# Antibody variants against aspartate 1-decarboxylase

The target is bacterial aspartate 1-decarboxylase: MTISMLQSKIHRATVTDANLNYVGSITIDEELIKKAGMLEFQKVDILDINNGERFSTYIIKGKKGEICLNGAAARKVCIGDLVIIVSYAQMSTDEALNFKPKIVHVNSKNEALE

The starting antibody Fv, numbered sequentially along each chain, is: VH: EVQLVESGGGLVQPGGSLRLSCAASEFTFSKYLMSWVRQAPGKGLEWVSVIDNPGNTYYADSVKGRFTISRDNSKNTLYLQMNSLRAEDTGVYYCAREFAGQFEYWGQGTLVTVSS VL: DIQMTQSPSSLSASVGDRVTITCQASQDIIGDLNWYQQKPGKAPKLLIFDTYERHTGVPSRFSASGSGTDFTFTISSLQPEDIATYYCHQLDGYRSTFGQGTRLEIK

Predicted starting complex, target first:
């Protein structure tokens, strides 16, 4: 039996841009992707703290500090919104017993905290 | 440089109405959260309202149902329609741009006096 | 709602003094805390964001720290131009809350 487990999250990241004319995605600072154990093109859920919106998209690698919502998702956010970026993994119940999710906290410049 | 200029303040009787405006320039207005913050004479700052680009609006409990925040992105202008004004609404009203929970840019403020 | 309480409400100090203002939240702050300076007749000006980061152009004599419910703002050596009212501020969801302010005067 497999279940869906929280894999990782980037907590309270700041949206730095929103571009309507691009394919639906979220551009994320490559360093944050690595620290969170995420991958480019991985499906993530975005929870916008400011407005309560919740939606899914996929990751594209970005530059330092970049958190950009692209395509239709850009209509759901403003620059400066705080978001939670969450990934889930499917695993067996046996794997889940020893699994620890990775949580990355950031400051308002989207720099990882310890 | 980001500029925010408020207008529309004045003297009004209790129960009256006013509409405040804030002209914005030197940034992509439509992409940012915009807020109103007020300050009664000799008192501290009080957040009033915020609007995002999708059009979601949020209000302090003290003004909910009486005030309406709106924006016109084609004119780079933020508005605050204030109805059923009370003496406690007297104060300076600031327009501010919000980013990451911070108010980095403020207008000079416009005075609203509600005299009973 | 989170309440923010500043201490003291007013303060008188001499040029060169070390000045400390505290801000206490009614419950733990998950996000960060900001500090603003407001000179008489002027709009507030952001000094400190993310609890301890100085905004661009803010002199190094200004500093801040804290976590949880307790936050501190310090001027290491008071200057005449520092006469102002100081506010702490936090965002919870969409709701901003300010402390009641600390009025700082020079003796």
């Amino acid at each position: 039996m497999t279940i869906s487990m929280l894999q990782s999250k980037i907590h309270r990241a700041t949206v730095t841009d929103a571009n309507l004319n691009y394919v639906g995605s979220i551009t994320i600072d490559e360093e944050l992707i690595k620290k969170a154990g995420m991958l480019e093109f991985q499906k993530v859920d975005i929870l916008d703290i400011n407005n309560g919106e919740r939606f899914s998209t996929y990751i594209i690698k970005g530059k330092k500090g970049e958190i950009c919502l692209n395509g239709a998702a850009a209509r759901k956010v403003c620059i400066g919104d705080l978001v939670i970026i969450v990934s889930y993994a499917q695993m067996s119940t046996d794997e889940a017993l020893n699994f620890k999710p990775k949580i990355v906290h950031v400051n308002s410049k989207n720099e990882a905290l310890e | 440089e980001v500029q925010l200029v408020e207008s529309g303040g004045g003297l009004v009787q209790p129960g009256g109405s006013l509409r405040l405006s804030c002209a914005a320039s030197e940034f992509t207005f439509s992409k940012y959260l915009m807020s109103w913050v007020r300050q009664a004479p000799g008192k501290g700052l009080e957040w009033v309202s915020v609007i995002d680009n999708p059009g979601n609006t949020y209000y302090a409990d003290s003004v909910k149902g009486r005030f309406t925040i709106s924006r016109d992105n084609s004119k780079n202008t933020l508005y605050l329609q204030m109805n059923s004004l009370r003496a406690e609404d007297t104060g300076v009203y600031y327009c501010a741009r919000e980013f990451a929970g911070q108010f980095e840019y403020w207008g000079q403020g416009t005075l609203v006096t509600v005299s009973s | 709602d989170i309440q923010m309480t500043q201490s003291p409400s007013s303060l008188s100090a001499s040029v060169g003094d070390r000045v400390t203002i505290t801000c206490q939240a009614s419950q733990d702050i998950i996000g960060d805390l900001n500090w603003y300076q407001q000179k008489p007749g002027k709009a507030p000006k952001l000094l400190i964001f993310d609890t301890y980061e100085r905004h661009t152009g803010v002199p190094s004599r200004f500093s801040a720290s804290g976590s949880g419910t307790d936050f501190t703002f310090t001027i290491s050596s008071l200057q005449p131009e520092d006469i102002a009212t100081y506010y702490c501020h936090q965002l919870d969801g969409y709701r901003s809350t300010f402390g009641q302010g600390t009025r700082l005067e020079i003796k």

All structures and binding outcomes here are computed predictions, not measurements.

## Heavy K31T and Y58S

The first variant pairs heavy K31T with heavy Y58S, and the predicted verdict is destabilizing for binding. In CDR-H1, K31 forms a salt bridge with target D17, hydrogen-bonds to the backbones of target A18 and I79, and rests against I79. Y58, in CDR-H2, only grazes target N50 and N51. Threonine cannot supply the salt bridge, but the variant cannot be placed reliably, and either change could be responsible. The starting design remains the running best.

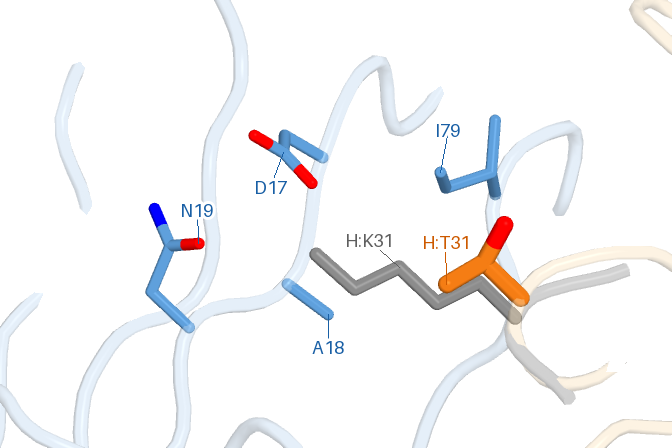
Heavy K31T, overlaid on the earlier pose near target D17, A18, N19 and I79, with the old side chain gray, the new one orange and target residues blue. Dashes in these pictures mark polar contacts in a single prediction; the description keeps to bonds found in a majority of the models.

## Heavy Y58L and Q102Y

For binding to the target, heavy Y58L with heavy Q102Y is predicted to be detrimental. The pair replaces the peripheral tyrosine and a CDR-H3 glutamine that hydrogen-bonds to target S108. The modelled pose is again uncertain, so their effects cannot be separated. Neither is kept.

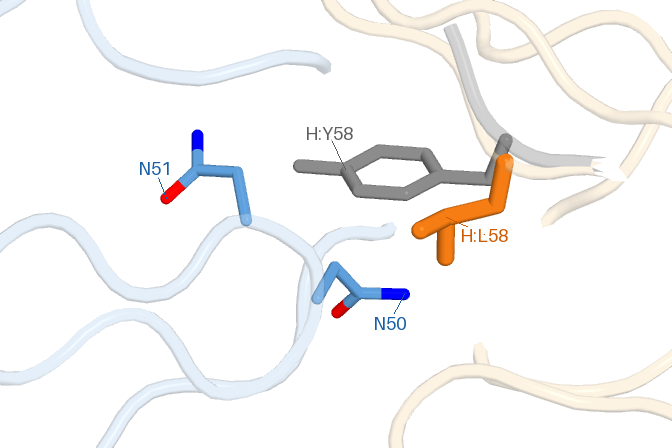
Heavy Y58L, overlaid on the earlier pose near target N50 and N51.

## Heavy P54R

After heavy P54R, the binder is expected to lose affinity relative to the running best. The CDR-H2 proline lies against target K76. Arginine is longer, more flexible and charged, but without a dependable pose the contacts cannot explain the loss. The starting design stands.

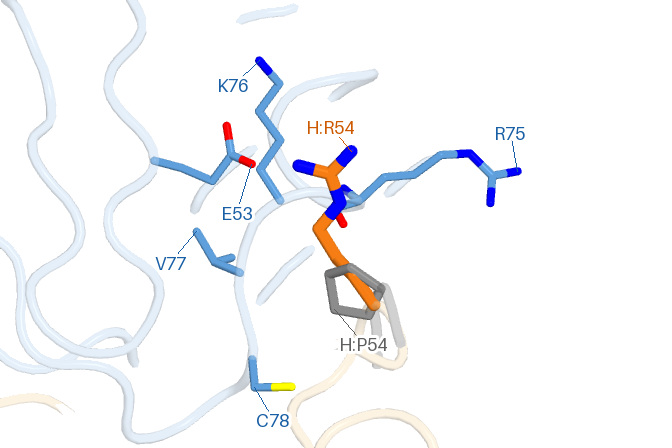
Heavy P54R, overlaid on the earlier pose near target E53, R75, K76, V77 and C78.

## Light D50L

Light D50L comes out as a predicted loss. This CDR-L2 aspartate sits against target S108, hydrogen-bonding to its side chain and backbone. Leucine's side chain can form no such bonds, which plausibly accounts for the result, although the variant's placement is uncertain. D50 stays.

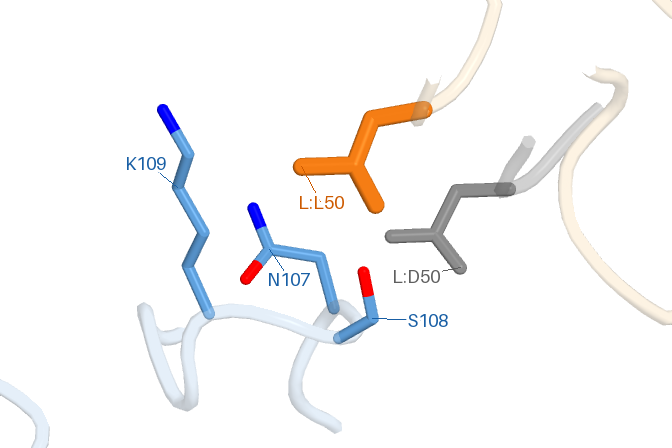
Light D50L near target N107, S108 and K109.

## Heavy L33R

The change is heavy L33R, and the predicted verdict is strongly stabilizing for binding. In CDR-H1, leucine simply lies against target C78. Arginine preserves that contact, adds a salt bridge to target D81, and both touches and hydrogen-bonds to target N50. The backbone of light G93 also gains a hydrogen bond to N50.

Arginine seems to suit this site because its hydrocarbon stem can stand in for leucine while its charged tip reaches polar partners. This variant becomes the running best.

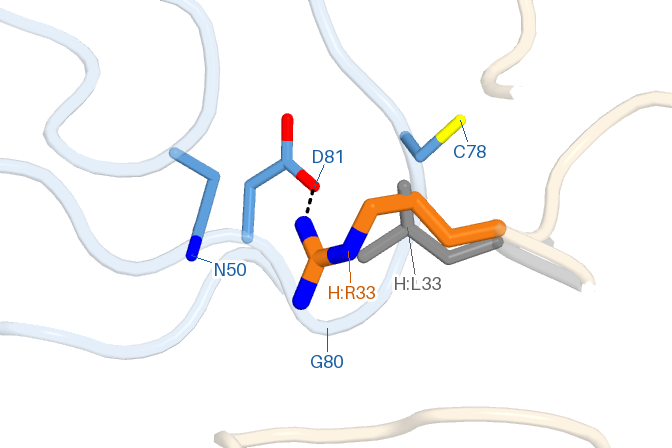
Heavy L33R near target N50, C78, G80 and D81.

## Heavy Y58R and light G93T

For binding, heavy Y58R with light G93T is predicted to be highly detrimental. R58 finds no lasting partner. In CDR-L3, T93 rests against target I49 but lacks glycine's backbone hydrogen bond to target N50. A branched residue may disfavor the backbone shape needed for that bond, though the pairing leaves the cause open. Both changes are dropped.

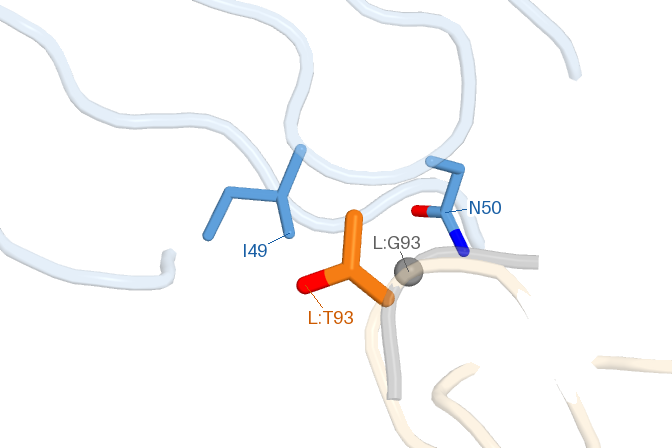
Light G93T near target I49 and N50.

## Heavy Y58T

After heavy Y58T, the modelled affinity falls far below that of the running best. Tyrosine only brushes target N50 and N51, and threonine makes no consistent contact. So small a difference does not explain so large a loss, and the ring may instead support neighboring binder loops. Y58 is retained.

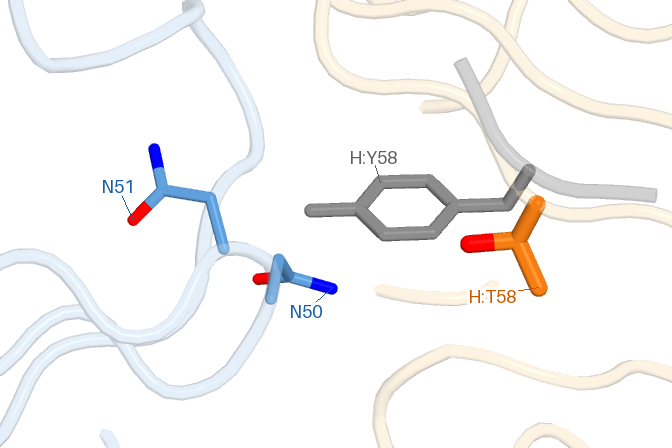
Heavy Y58T near target N50 and N51.

## Heavy Q102L

Heavy Q102L is judged a large predicted loss. The glutamine's hydrogen bond to target S108 disappears, and leucine settles on nothing in its place. With the side chains similar in size, the missing amide is the likely cause. Q102 stays.

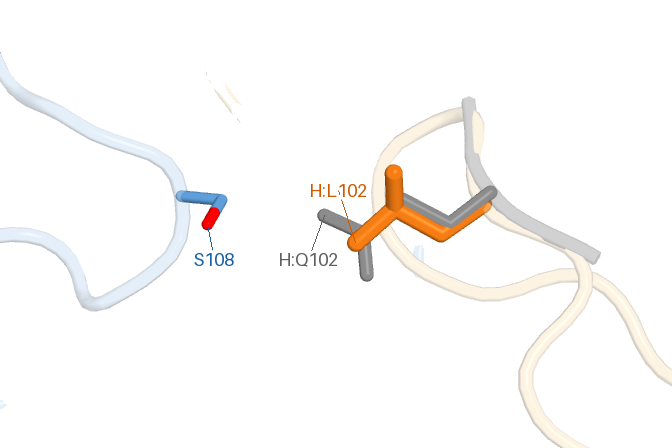
Heavy Q102L near target S108.

## Heavy E98T

For heavy E98T, the predicted verdict is strongly destabilizing for binding. Old and new residues alike only skim target I79 from CDR-H3. The damage appears elsewhere: heavy A100 leaves target T14, heavy Q102 loses its hydrogen bond to target S108, and light F49 leaves target K109. This suggests that E98 holds CDR-H3 and its surroundings in position. The change is set aside.

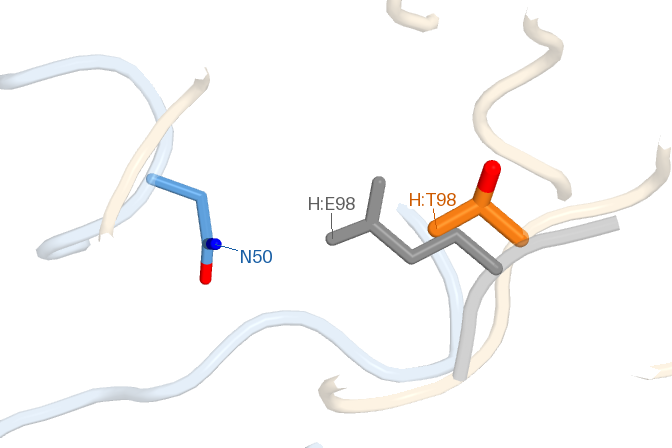
Heavy E98T, shown with target N50.

## Light F49K

For binding, light F49K is predicted to be detrimental. This framework phenylalanine lies against target K109, whereas its replacement keeps no stable contact. An aromatic ring offers a good surface for a lysine side chain, while another lysine removes that surface and may repel it. F49 is kept.

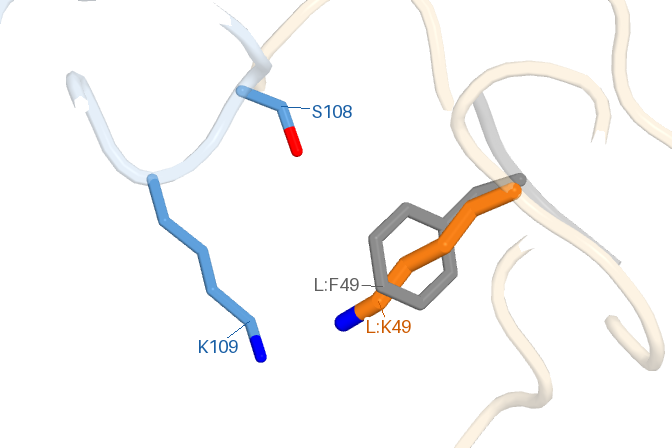
Light F49K near target S108 and K109.

## Heavy E98N and light G93L

After heavy E98N and light G93L, the binder is expected to lose much affinity relative to the running best. N98 still skims target I79, while L93 trades glycine's hydrogen bond for glancing contact with target I49 and N50. Light Y94 newly meets target N50 and N51, hydrogen-bonding to the latter's backbone.

However, heavy R33 no longer lies against target N50, and the heavy A100 and Q102 contacts with target T14 and S108 vanish. Those last losses echo E98T, but either change may contribute, and neither is adopted.

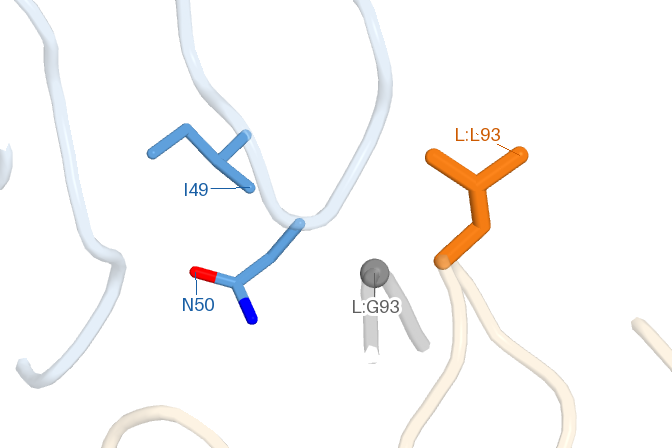
Light G93L near target I49 and N50.

## Heavy P54Y

The computed verdict on heavy P54Y is a large loss. In place of proline's contact with target K76, tyrosine rests against target R75 and hydrogen-bonds to the backbones of target A74 and V77. Heavy N53 also gains contact with target C78. The contacts look richer and do not explain the outcome. The L33R design remains the running best.

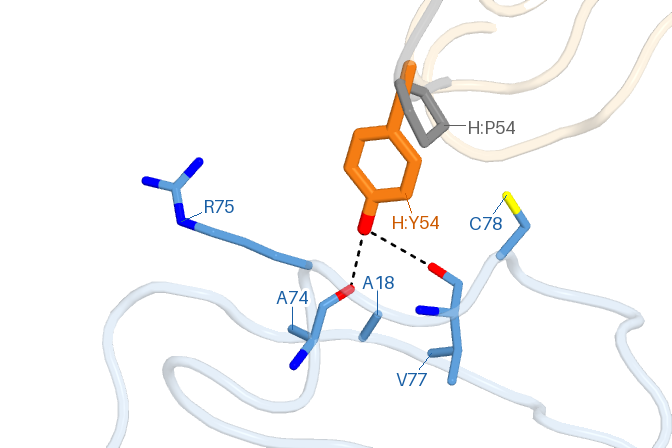
Heavy P54Y near target A18, A74, R75, V77 and C78, with the old binder overlaid on the new pose.

## Heavy R33Q and P54S

Heavy R33Q with heavy P54S is predicted to be strongly destabilizing for binding. Glutamine keeps the contact with target C78 but loses those with target D81 and N50, and light G93 also lets go of N50. S54 hydrogen-bonds to the backbone of target R75, and heavy N53 reaches target C78. The variant undoes the interactions that L33R brought, a likely cause, although serine's share is unknown. It is not carried forward.

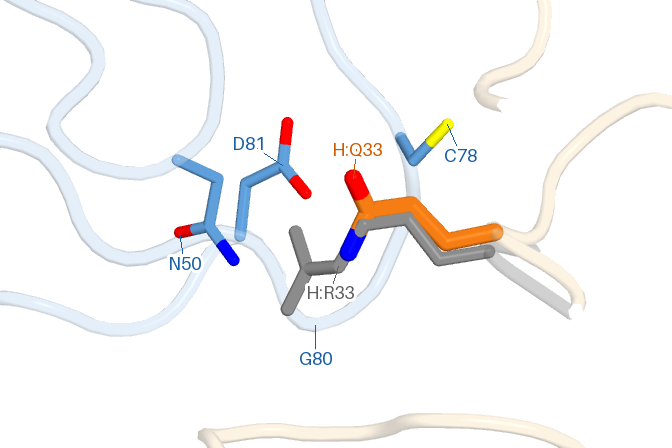
Heavy R33Q near target N50, C78, G80 and D81.

## Heavy E98G

For binding, heavy E98G is predicted to be highly detrimental. The faint contact with target I79 persists, but heavy R33 no longer rests against target N50, and heavy A100 and Q102 again lose target T14 and S108. Every replacement of E98 shows these last losses, which strengthens the inference that it organizes the loop. The glutamate stays.

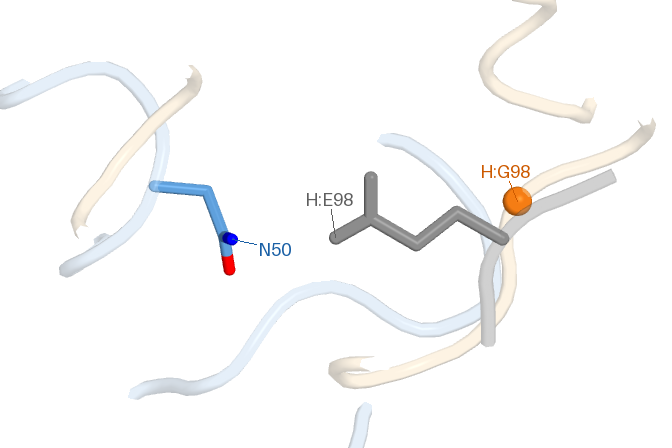
Heavy E98G, shown with target N50.

## Heavy P54R and F99Y

After heavy P54R and heavy F99Y, the binder is expected to gain affinity over the running best. R54 forms a salt bridge with target E53 and lies along target R75, despite the nearby positive charge of target K76. Heavy N53 gains contact with target C78 and a hydrogen bond to the R75 backbone. In CDR-H3, Y99 covers target T14, I79 and G80 just as phenylalanine did.

P54R alone was a predicted loss in the starting design, so its value may depend on R33 or Y99. Neither change is isolated on this background, and both are carried forward.

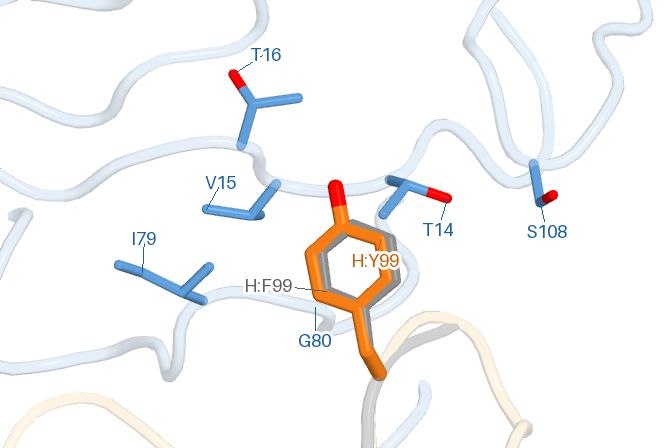
Heavy F99Y near target T14, V15, T16, I79, G80 and S108.

## The final design

The best design overall carries heavy L33R, P54R and F99Y. It has a confidently modelled interface and is predicted to bind far better than the start.

Its sequence is: VH: EVQLVESGGGLVQPGGSLRLSCAASEFTFSKYRMSWVRQAPGKGLEWVSVIDNRGNTYYADSVKGRFTISRDNSKNTLYLQMNSLRAEDTGVYYCAREYAGQFEYWGQGTLVTVSS VL: DIQMTQSPSSLSASVGDRVTITCQASQDIIGDLNWYQQKPGKAPKLLIFDTYERHTGVPSRFSASGSGTDFTFTISSLQPEDIATYYCHQLDGYRSTFGQGTRLEIK

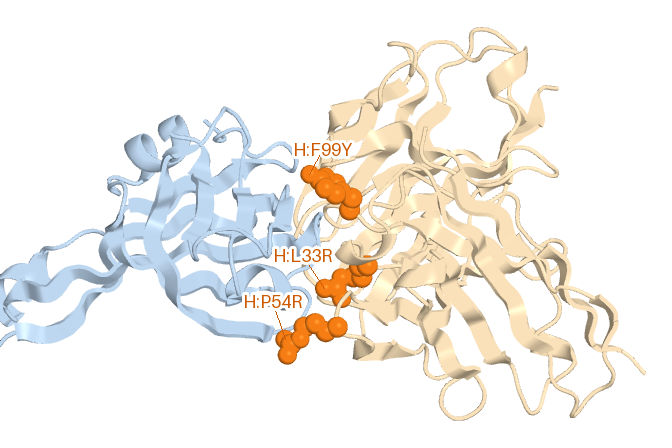
The final complex, with the target pale blue, the binder pale orange and the side chains that differ from the start as orange spheres.

## What this target wants from a binder

The predictions favor close coverage of target C78, I79 and G80, surrounded by well-placed charges. The clearest preference is arginine at heavy 33, long enough to lie against target C78 and N50 while pairing with D81. Heavy K31 pairs with target D17, and heavy R54 with target E53, though R54 is favored only alongside R33 and Y99. Aromatic rings at heavy 32 and 99 cover target I79, while heavy N53 and A100 hydrogen-bond to the target backbone.

Target S108 favors polar partners, heavy Q102 and light D50, and leucine at either position is predicted to weaken binding. Target K109 prefers the ring of light F49 to another lysine. Glycine at light 93 supplies a backbone hydrogen bond to target N50, although its replacements were tried only in pairs.

The predictions argue against replacing heavy E98 or Y58, however little they touch the target, and against tyrosine at heavy 54, despite its added hydrogen bonds. The number of contacts a residue makes is an unreliable guide to its worth here.